# Side-chain changes in a nanobody against glutathione S-transferase kappa 1

The target is glutathione S-transferase kappa 1 from Caenorhabditis elegans: MPKLPRIDFYFDVISPYSYIAFEVFQKLETQWKGVTIRYIPFFLGAVMKESGNRPPAMLPARSIMMMTDLKRTAKFWDIPLTPPPLFMEWIKKYRTTGAMKVLLVLQEQDKELMLRAAREMWVRLWSRSEKIFEDQDFVEVLKAVGVKNPEQIVEKSKDEKYIKILMENTNKGVDLMAYGAPWINVHTEDGSEHSFFGSDRFHLIADLLQQPQPLPDRLFGQKSKL

The starting nanobody, numbered sequentially along its chain: EVQLVESGGGLVKPGGSLRLSCAASGFSDPFLLMAWFRQAPGKEREFVSAINVVGDTKYVDSVKGRFTISRDNAKNSLYLQMNSLRAEDTAVYYCAARDGFSVKRESFDYWGQGTLVTVSS

Here is the predicted structure of the unmutated complex.
């Protein structure tokens, strides 16, 4: 029996292109029919290490082009995105495993709350230039999205269960040959699997799944709801 | 800053035992993979044992049954229990850590300074 199409969206909140893809997939929940989207936290740092990939910032020409492309793509999708001035210092000092484990706790309890928290983490980092790496940062994110017991969620995220789940999700991405984020694995109804990297392949995914081309809200069948 | 600090090395007679420890600092979360390597004089650094965050272990054949690797994720600490020590186990033992899955030497990002183990009469 053919299965319903499914998109497995692997992401890390450190990635600004994962933020763009996240917002696009949120729009596709309403623009597309009969496609399930799973939001899978993984650890980009380990994915890049395993693949031997280097951050684009290590090559000046790629860094310059990426900054231009990022601003252009974010503007097209109406995403407020401003790279933090201290980003390179932060990625040397901090890991995203804490943030991703907090998201896994929330995903276990309330998937919609996890999505709101992930968005708030991206907004903190990529719209307000605020940290998302330490317990106090997580408490502030959780308060912002309406969690009543934020300190308890942060403490729960330290349970060994959540680093194990993060490792499993990360290893699944590596097994799919992922070398960056976002990593998008599409399961078609005929049972075939297709991988895509980045936030510039949605038109190909739409064609593969025979769905409408993805559009920002201002272009999708009605005026934008600003 | 990430630091790995080994301890527990020393002089021991053949057939004896030692327990090595490695304390990691600088990150609050445990590393996905931690390992022991060793380097005898005039030799290249070689893999001894590794343990991932879920407790899966790997050993070089020459130490299987004699060495036991373990870790404490809460303390971000790594241990190597070495029993039935032999002269060929004489080496500087290094703690190593990475966020990944490969046990290849060049894949490890963080290294300790080493602790000397001497097995001699």
């Amino acid at each position: 029996m053919p299965k319903l199409p499914r998109i497995d969206f692997y992401f890390d909140v450190i990635s600004p292109y994962s933020y763009i893809a996240f917002e696009v997939f949120q729009k596709l929940e309403t623009q597309w029919k009969g496609v399930t989207i799973r939001y899978i936290p993984f650890f980009l740092g380990a994915v890049m290490k395993e693949s031997g990939n280097r951050p684009p910032a290590m090559l000046p020409a790629r860094s310059i082009m990426m900054m231009t492309d990022l601003k252009r793509t974010a503007k097209f999708w109406d995403i407020p995105l401003t790279p933090p001035p201290l980003f390179m210092e932060w990625i040397k000092k901090y890991r995203t495993t804490g943030a991703m484990k907090v998201l896994l706790v929330l995903q276990e309890q309330d998937k919609e709350l996890m999505l709101r928290a992930a968005r708030e983490m991206w907004v903190r980092l990529w719209s307000r230039s605020e940290k998302i790496f330490e317990d106090q940062d997580f408490v502030e994110v959780l308060k912002a999205v309406g969690v009543k017991n934020p300190e308890q969620i942060v403490e729960k995220s330290k349970d060994e269960k959540y680093i194990k789940i993060l490792m499993e999700n990360t290893n699944k991405g590596v097994d799919l040959m992922a070398y960056g984020a976002p990593w998008i694995n599409v399961h078609t109804e005929d049972g075939s699997e297709h991988s895509f990297f980045g936030s510039d392949r949605f038109h190909l995914i739409a064609d593969l799944l025979q769905q409408p081309q993805p559009l920002p809200d201002r272009l999708f069948g009605q005026k934008s709801k600003l | 800053e990430v630091q790995l600090v080994e301890s527990g090395g020393g002089l021991v007679k053949p057939g004896g035992s030692l327990r090595l420890s490695c304390a990691a600092s600088g990150f609050s979360d445990p590393f996905l993979l931690m390992a022991w390597f060793r380097q005898a004089p005039g030799k290249e650094r070689e893999f001894v044992s590794a343990i991932n965050v879920v407790g899966d272990t790997k050993y070089v054949d020459s130490v299987k049954g004699r060495f036991t690797i373990s870790r404490d994720n809460a303390k971000n600490s790594l241990y190597l229990q070495m029993n039935s020590l032999r002269a060929e186990d004489t080496a500087v033992y290094y703690c190593a850590a990475r966020d990944g899955f490969s046990v290849k030497r060049e894949s490890f990002d963080y290294w300790g300074q080493g602790t000397l183990v001497t097995v001699s009469s």

Nothing here is measured in a lab: every structure and outcome is a computed prediction.

Round 1. The binder gets valine in place of Pro30, whose backbone hydrogen-bonds to target Arg95, and isoleucine in place of Leu32, which rests on target Phe43. In this variant, the predicted hold on the target is far weaker. No reliable pose emerges to show which change is responsible.

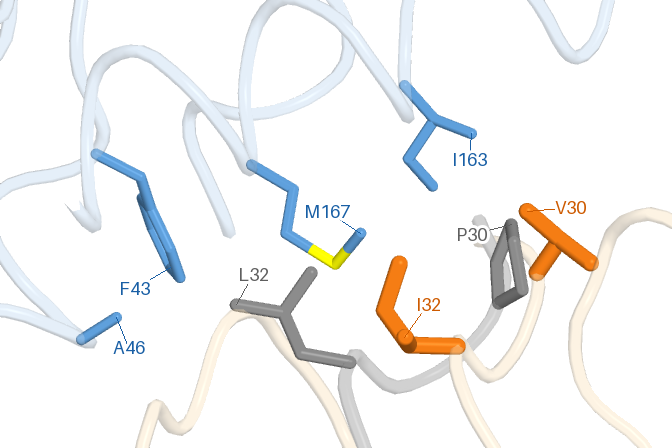
Isoleucine for Leu32 and valine for Pro30 near target Phe43 and Ile163, with old side chains gray, new ones orange and target residues blue. Throughout, dashed lines are the polar contacts of just the one model drawn; the discussion ignores those that don't recur across predictions.

Round 2. Tryptophan goes in place of Phe27, glutamine in place of Val53 and asparagine in place of Phe101. On the target, these positions touch Arg95; Ile163 and Met167; and Glu50, Met167 and Asn171, respectively. The trio makes for a much worse predicted binder. Its placement is uncertain, but polar side chains may poorly suit the greasy patch around target Met167.

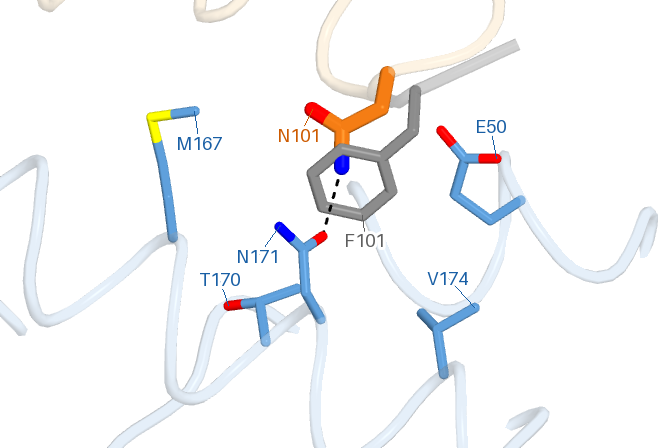
Asparagine for Phe101, with target Glu50, Met167 and Asn171.

Round 3. Glutamines go in place of Phe27, which leans on target Arg95, and Asp109, which salt-bridges target Lys49. Tyrosine replaces Gly100, which grazes target Ala46 and Glu50. Predicted affinity goes down sharply. With no dependable pose, lost charge pairing and crowding are only possible explanations.

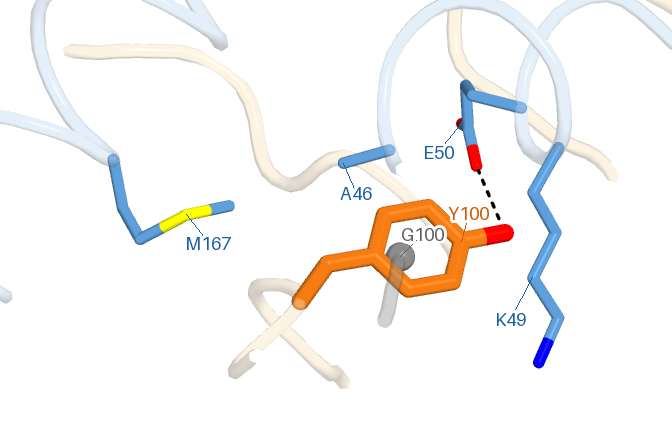
Tyrosine for Gly100, with target Ala46, Lys49 and Glu50.

Round 4. Asparagines go in place of Ser28 and Arg98, and arginine in place of Glu106. Only Arg98 has a steady contact, a salt bridge to target Glu50. The modelled interface is plausibly more stable, and this design replaces the start as the reference. Asn28 hydrogen-bonds to the backbone of target Phe133, Asn98 lies against target Lys49, and Arg106 has no lasting partner. Binder Arg105 now pairs with Glu50, perhaps making Arg98 dispensable, though no single change can take the credit.

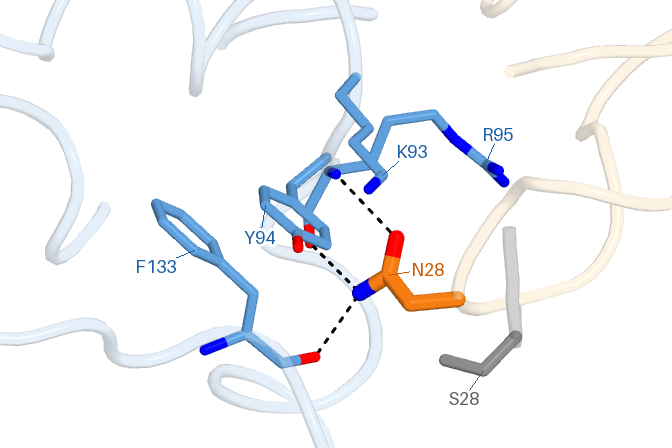
Asparagine for Ser28 near target Tyr94 and Phe133, with the old binder laid onto the new pose.

Round 5. Threonine goes in place of Ser102, whose backbone hydrogen-bonds to target Glu50. The binder's computed hold is weaker. Thr102 adds a side-chain bond to Glu50, but binder Phe101 stops packing there, and binder Asp29 loses its packing with target Thr97 and salt bridge to target Lys101. Here the losses seem to outweigh the gain.

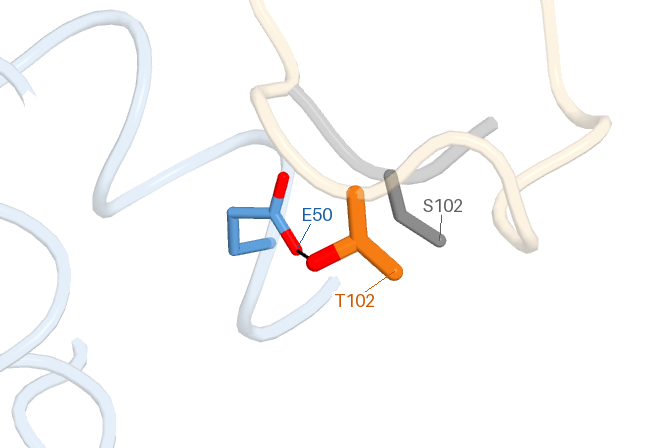
Threonine for Ser102, with target Glu50.

Round 6. Tyrosine goes in place of Asn98, which sits against target Lys49. This makes for a far worse binder in the prediction. No convincing pose is found; the ring may be too bulky for this spot.

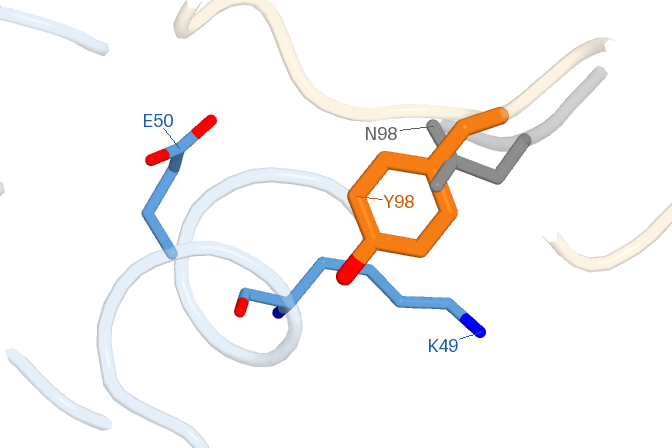
Tyrosine for Asn98, with target Lys49 and Glu50.

Round 7. Aspartate goes in place of Ser107 and tyrosine in place of Phe108, neither of which steadily touches the target. Under these changes, expected affinity falls steeply. The binder cannot be placed reliably, and the contacts do not explain why.

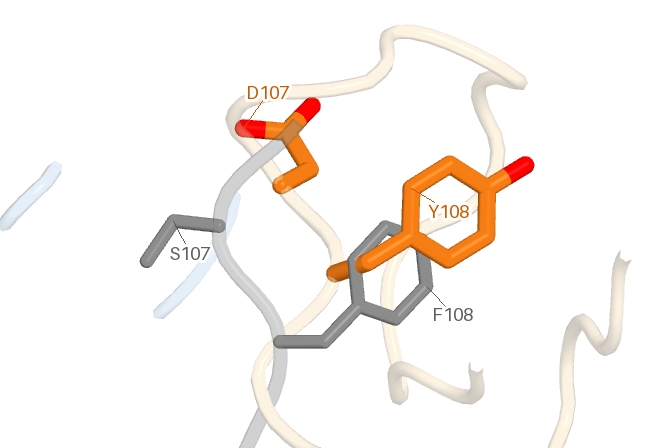
Aspartate for Ser107 and tyrosine for Phe108, with no target residue close enough to draw.

Round 8. Alanine goes in place of Asp29, which bonds to target Arg95, Thr97, Gly98 and Lys101. Glutamate replaces Asp99, a partner of target Phe43 and Arg95, and histidine replaces Phe101, which covers target Ala46, Glu50, Met167, Asn171 and Val174. The computed interface is plausibly far less stable. No trustworthy pose remains, perhaps because several well-connected residues change at once.

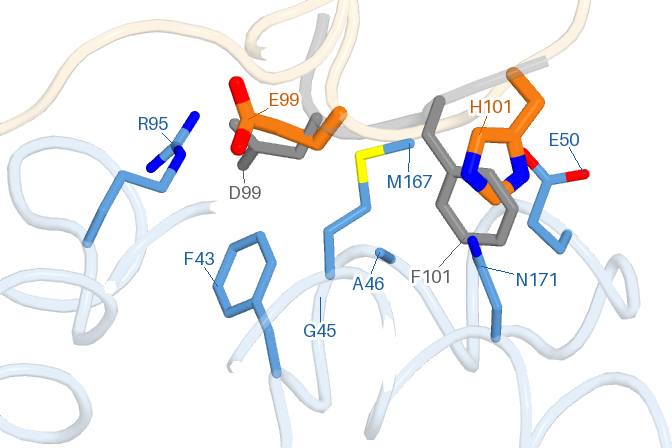
Histidine for Phe101 and glutamate for Asp99, with target Phe43, Glu50, Arg95 and Met167.

Round 9. Tryptophan goes in place of Phe27, which now lies against target Lys93 and Arg95. The predicted hold is about unchanged, so the reference stays. Trp27 still meets Arg95 and hydrogen-bonds to the Lys93 backbone, while gains and losses elsewhere appear to cancel. This hints that the trouble in round 2 lies with its other changes.

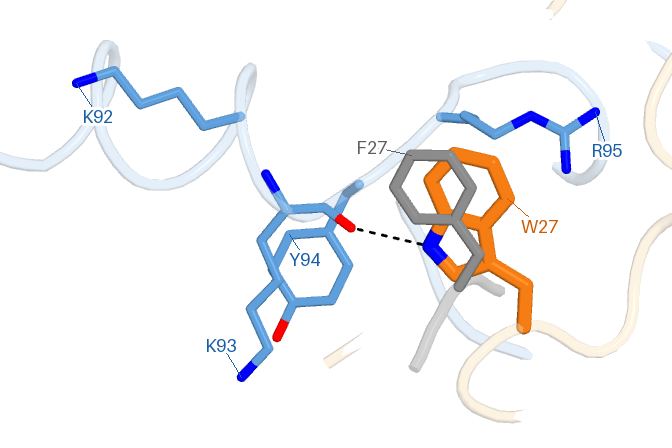
Tryptophan for Phe27, with target Lys93 and Arg95.

Round 10. Aspartate goes in place of Ser107, which has no steady target partner. This makes for a better predicted binder, and a new reference. The Asp107 backbone hydrogen-bonds to target Lys49, and its negative charge probably suits that lysine. Round 7's drop therefore points to Tyr108, alone or in combination.

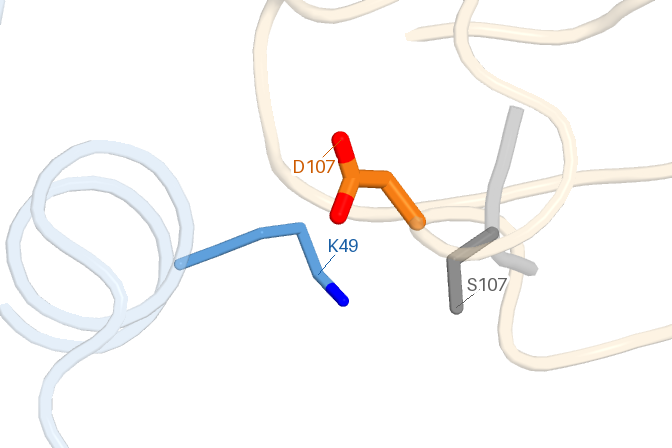
Aspartate for Ser107, with target Lys49.

Round 11. Valine again goes in place of Pro30, whose backbone bonds to target Arg95, and isoleucine in place of Leu32, against target Phe43. Predicted affinity goes down. Ile32 touches target Phe43 and Met167, but Val30 finds no steady partner and binder Asp107 loses its backbone bond to target Lys49. The branching of isoleucine close to the backbone may shift how the loops sit.

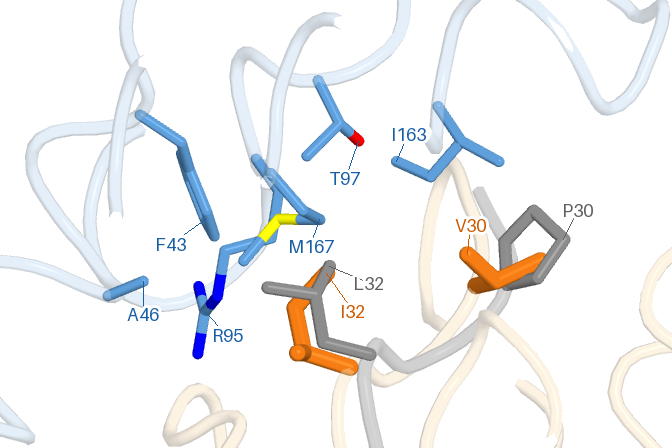
Isoleucine for Leu32 and valine for Pro30, with target Phe43, Arg95 and Met167.

Round 12. Valine goes in place of Pro30 and threonine in place of Ser102, whose backbones bond to target Arg95 and Glu50, respectively. The modelled interface is plausibly a little more stable, and both changes join the reference. Val30 nestles against target Ile163 and Thr102 adds a side-chain bond to Glu50. Binder Asn73 reaches target Glu160, while Phe101 gains target Ala46 and Val174. Both changes also appear in losing designs, so their value seems to depend on context.

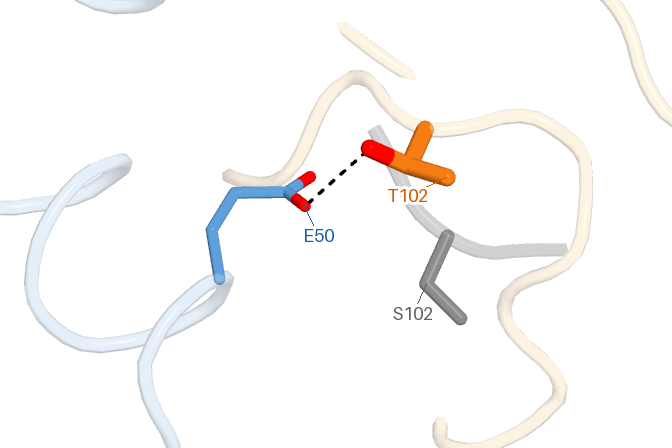
Threonine for Ser102, with target Glu50.

Round 13. Serine goes in place of Arg105, which salt-bridges target Glu50 and bonds to the backbone of target Lys49, close to that lysine's like charge. The binder's predicted hold is weaker. Ser105 makes no lasting contact, and binder Asn28 and Asp29 lose bonds to target Phe133, Gly98 and Lys101. Arginine's reach and pairing apparently outweigh any repulsion.

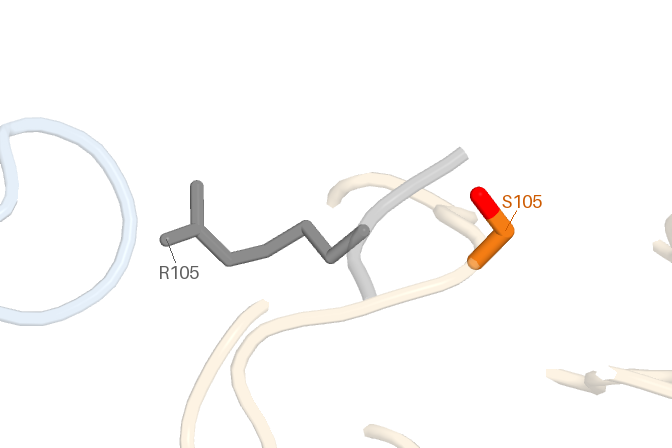
Serine for Arg105, with the old binder laid onto the new pose and no target residue close enough to draw.

Round 14. Serines go in place of Asn28, which meets target Tyr94, Arg95 and Phe133, and Thr102, bonded to target Glu50. Glycine replaces Asn98, against target Lys49. Together they make for a worse computed binder. Ser28 only brushes the target, Gly98 has no steady contact, and Ser102 keeps just its backbone bond. The smaller residues probably fall short of their partners, though their effects cannot be separated.

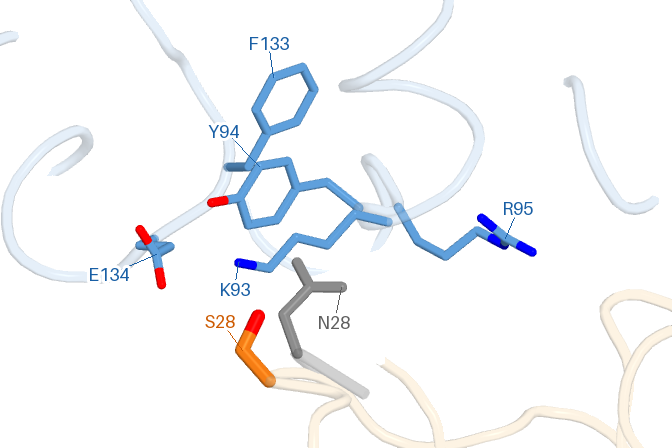
Serine for Asn28, with target Tyr94, Arg95 and Phe133.

Round 15. Isoleucine goes in place of Leu32, which touches target Phe43 and Ile163, and serine in place of Arg105, the partner of target Lys49 and Glu50. Predicted affinity drops a long way. Ile32 keeps leucine's partners, but Ser105 disengages and binder Val54 leaves target Lys164 and Met167. The fall exceeds that with serine alone, suggesting that isoleucine's shape adds a cost.

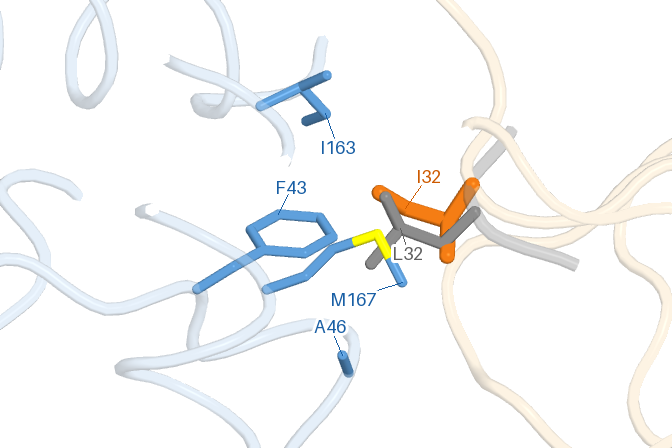
Isoleucine for Leu32, with target Phe43 and Ile163.

Round 16. Tyrosines go in place of Asp29, bonded to target Thr97, Gly98 and Lys101, and Gly100, which skims target Lys49 and Glu50. The predicted interface is plausibly much less stable. No pose is credible; a lost salt bridge, crowding at the former glycine, or both could be responsible.

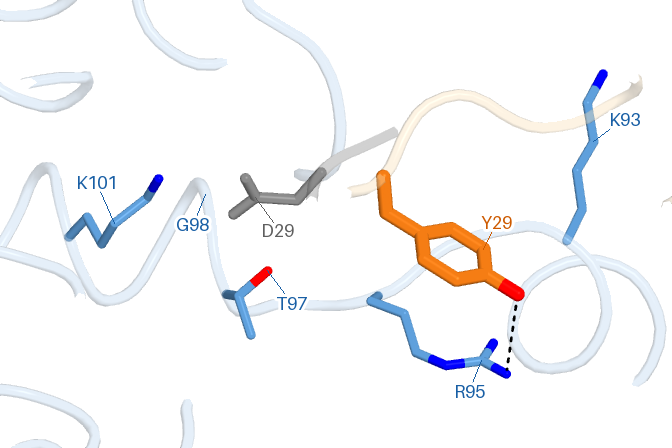
Tyrosine for Asp29, with target Thr97, Gly98 and Lys101.

The best design is the round 12 reference, carrying Asn28, Val30, Asn98, Thr102, Arg106 and Asp107. It is predicted to bind far better than the start, with moderate confidence in its modelled interface.

Its sequence: EVQLVESGGGLVKPGGSLRLSCAASGFNDVFLLMAWFRQAPGKEREFVSAINVVGDTKYVDSVKGRFTISRDNAKNSLYLQMNSLRAEDTAVYYCAANDGFTVKRRDFDYWGQGTLVTVSS

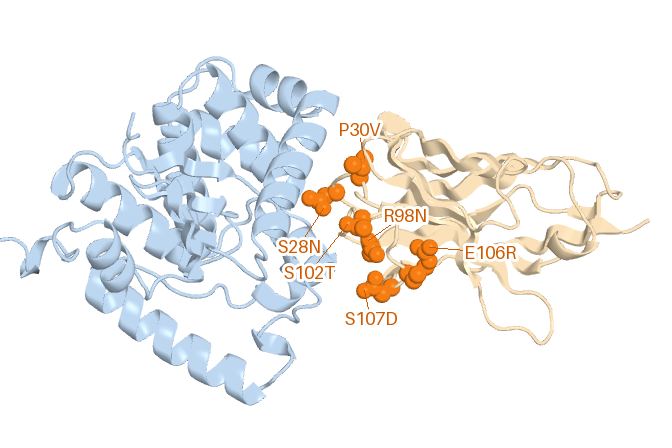
The whole final complex, with the target pale blue, the binder pale orange and side chains that differ from the start as orange spheres.

So what does this target want? The predictions favor hydrophobic side chains over its Phe43, Ile163 and Met167, supplied by binder Val30, Leu32, Val53, Val54 and Phe101. They also favor binder acids facing the target's positive charges: Asp29 for Lys101, Asp99 for Arg95, and Asp107 and Asp109 for Lys49. Binder Arg105 and Thr102 engage target Glu50, while the favored asparagines at 28 and 98 offer hydrogen bonds to the target's backbone and compact packing, respectively.

The predictions argue against tyrosine at binder position 98 and serine at 105, and probably against isoleucine at 32 and tyrosine at 108. Enlarging Gly100 or replacing Asp29 or Phe101 also looks risky, though these are tested only alongside other changes. Val30 and Thr102 are favored only slightly, and only as a pair.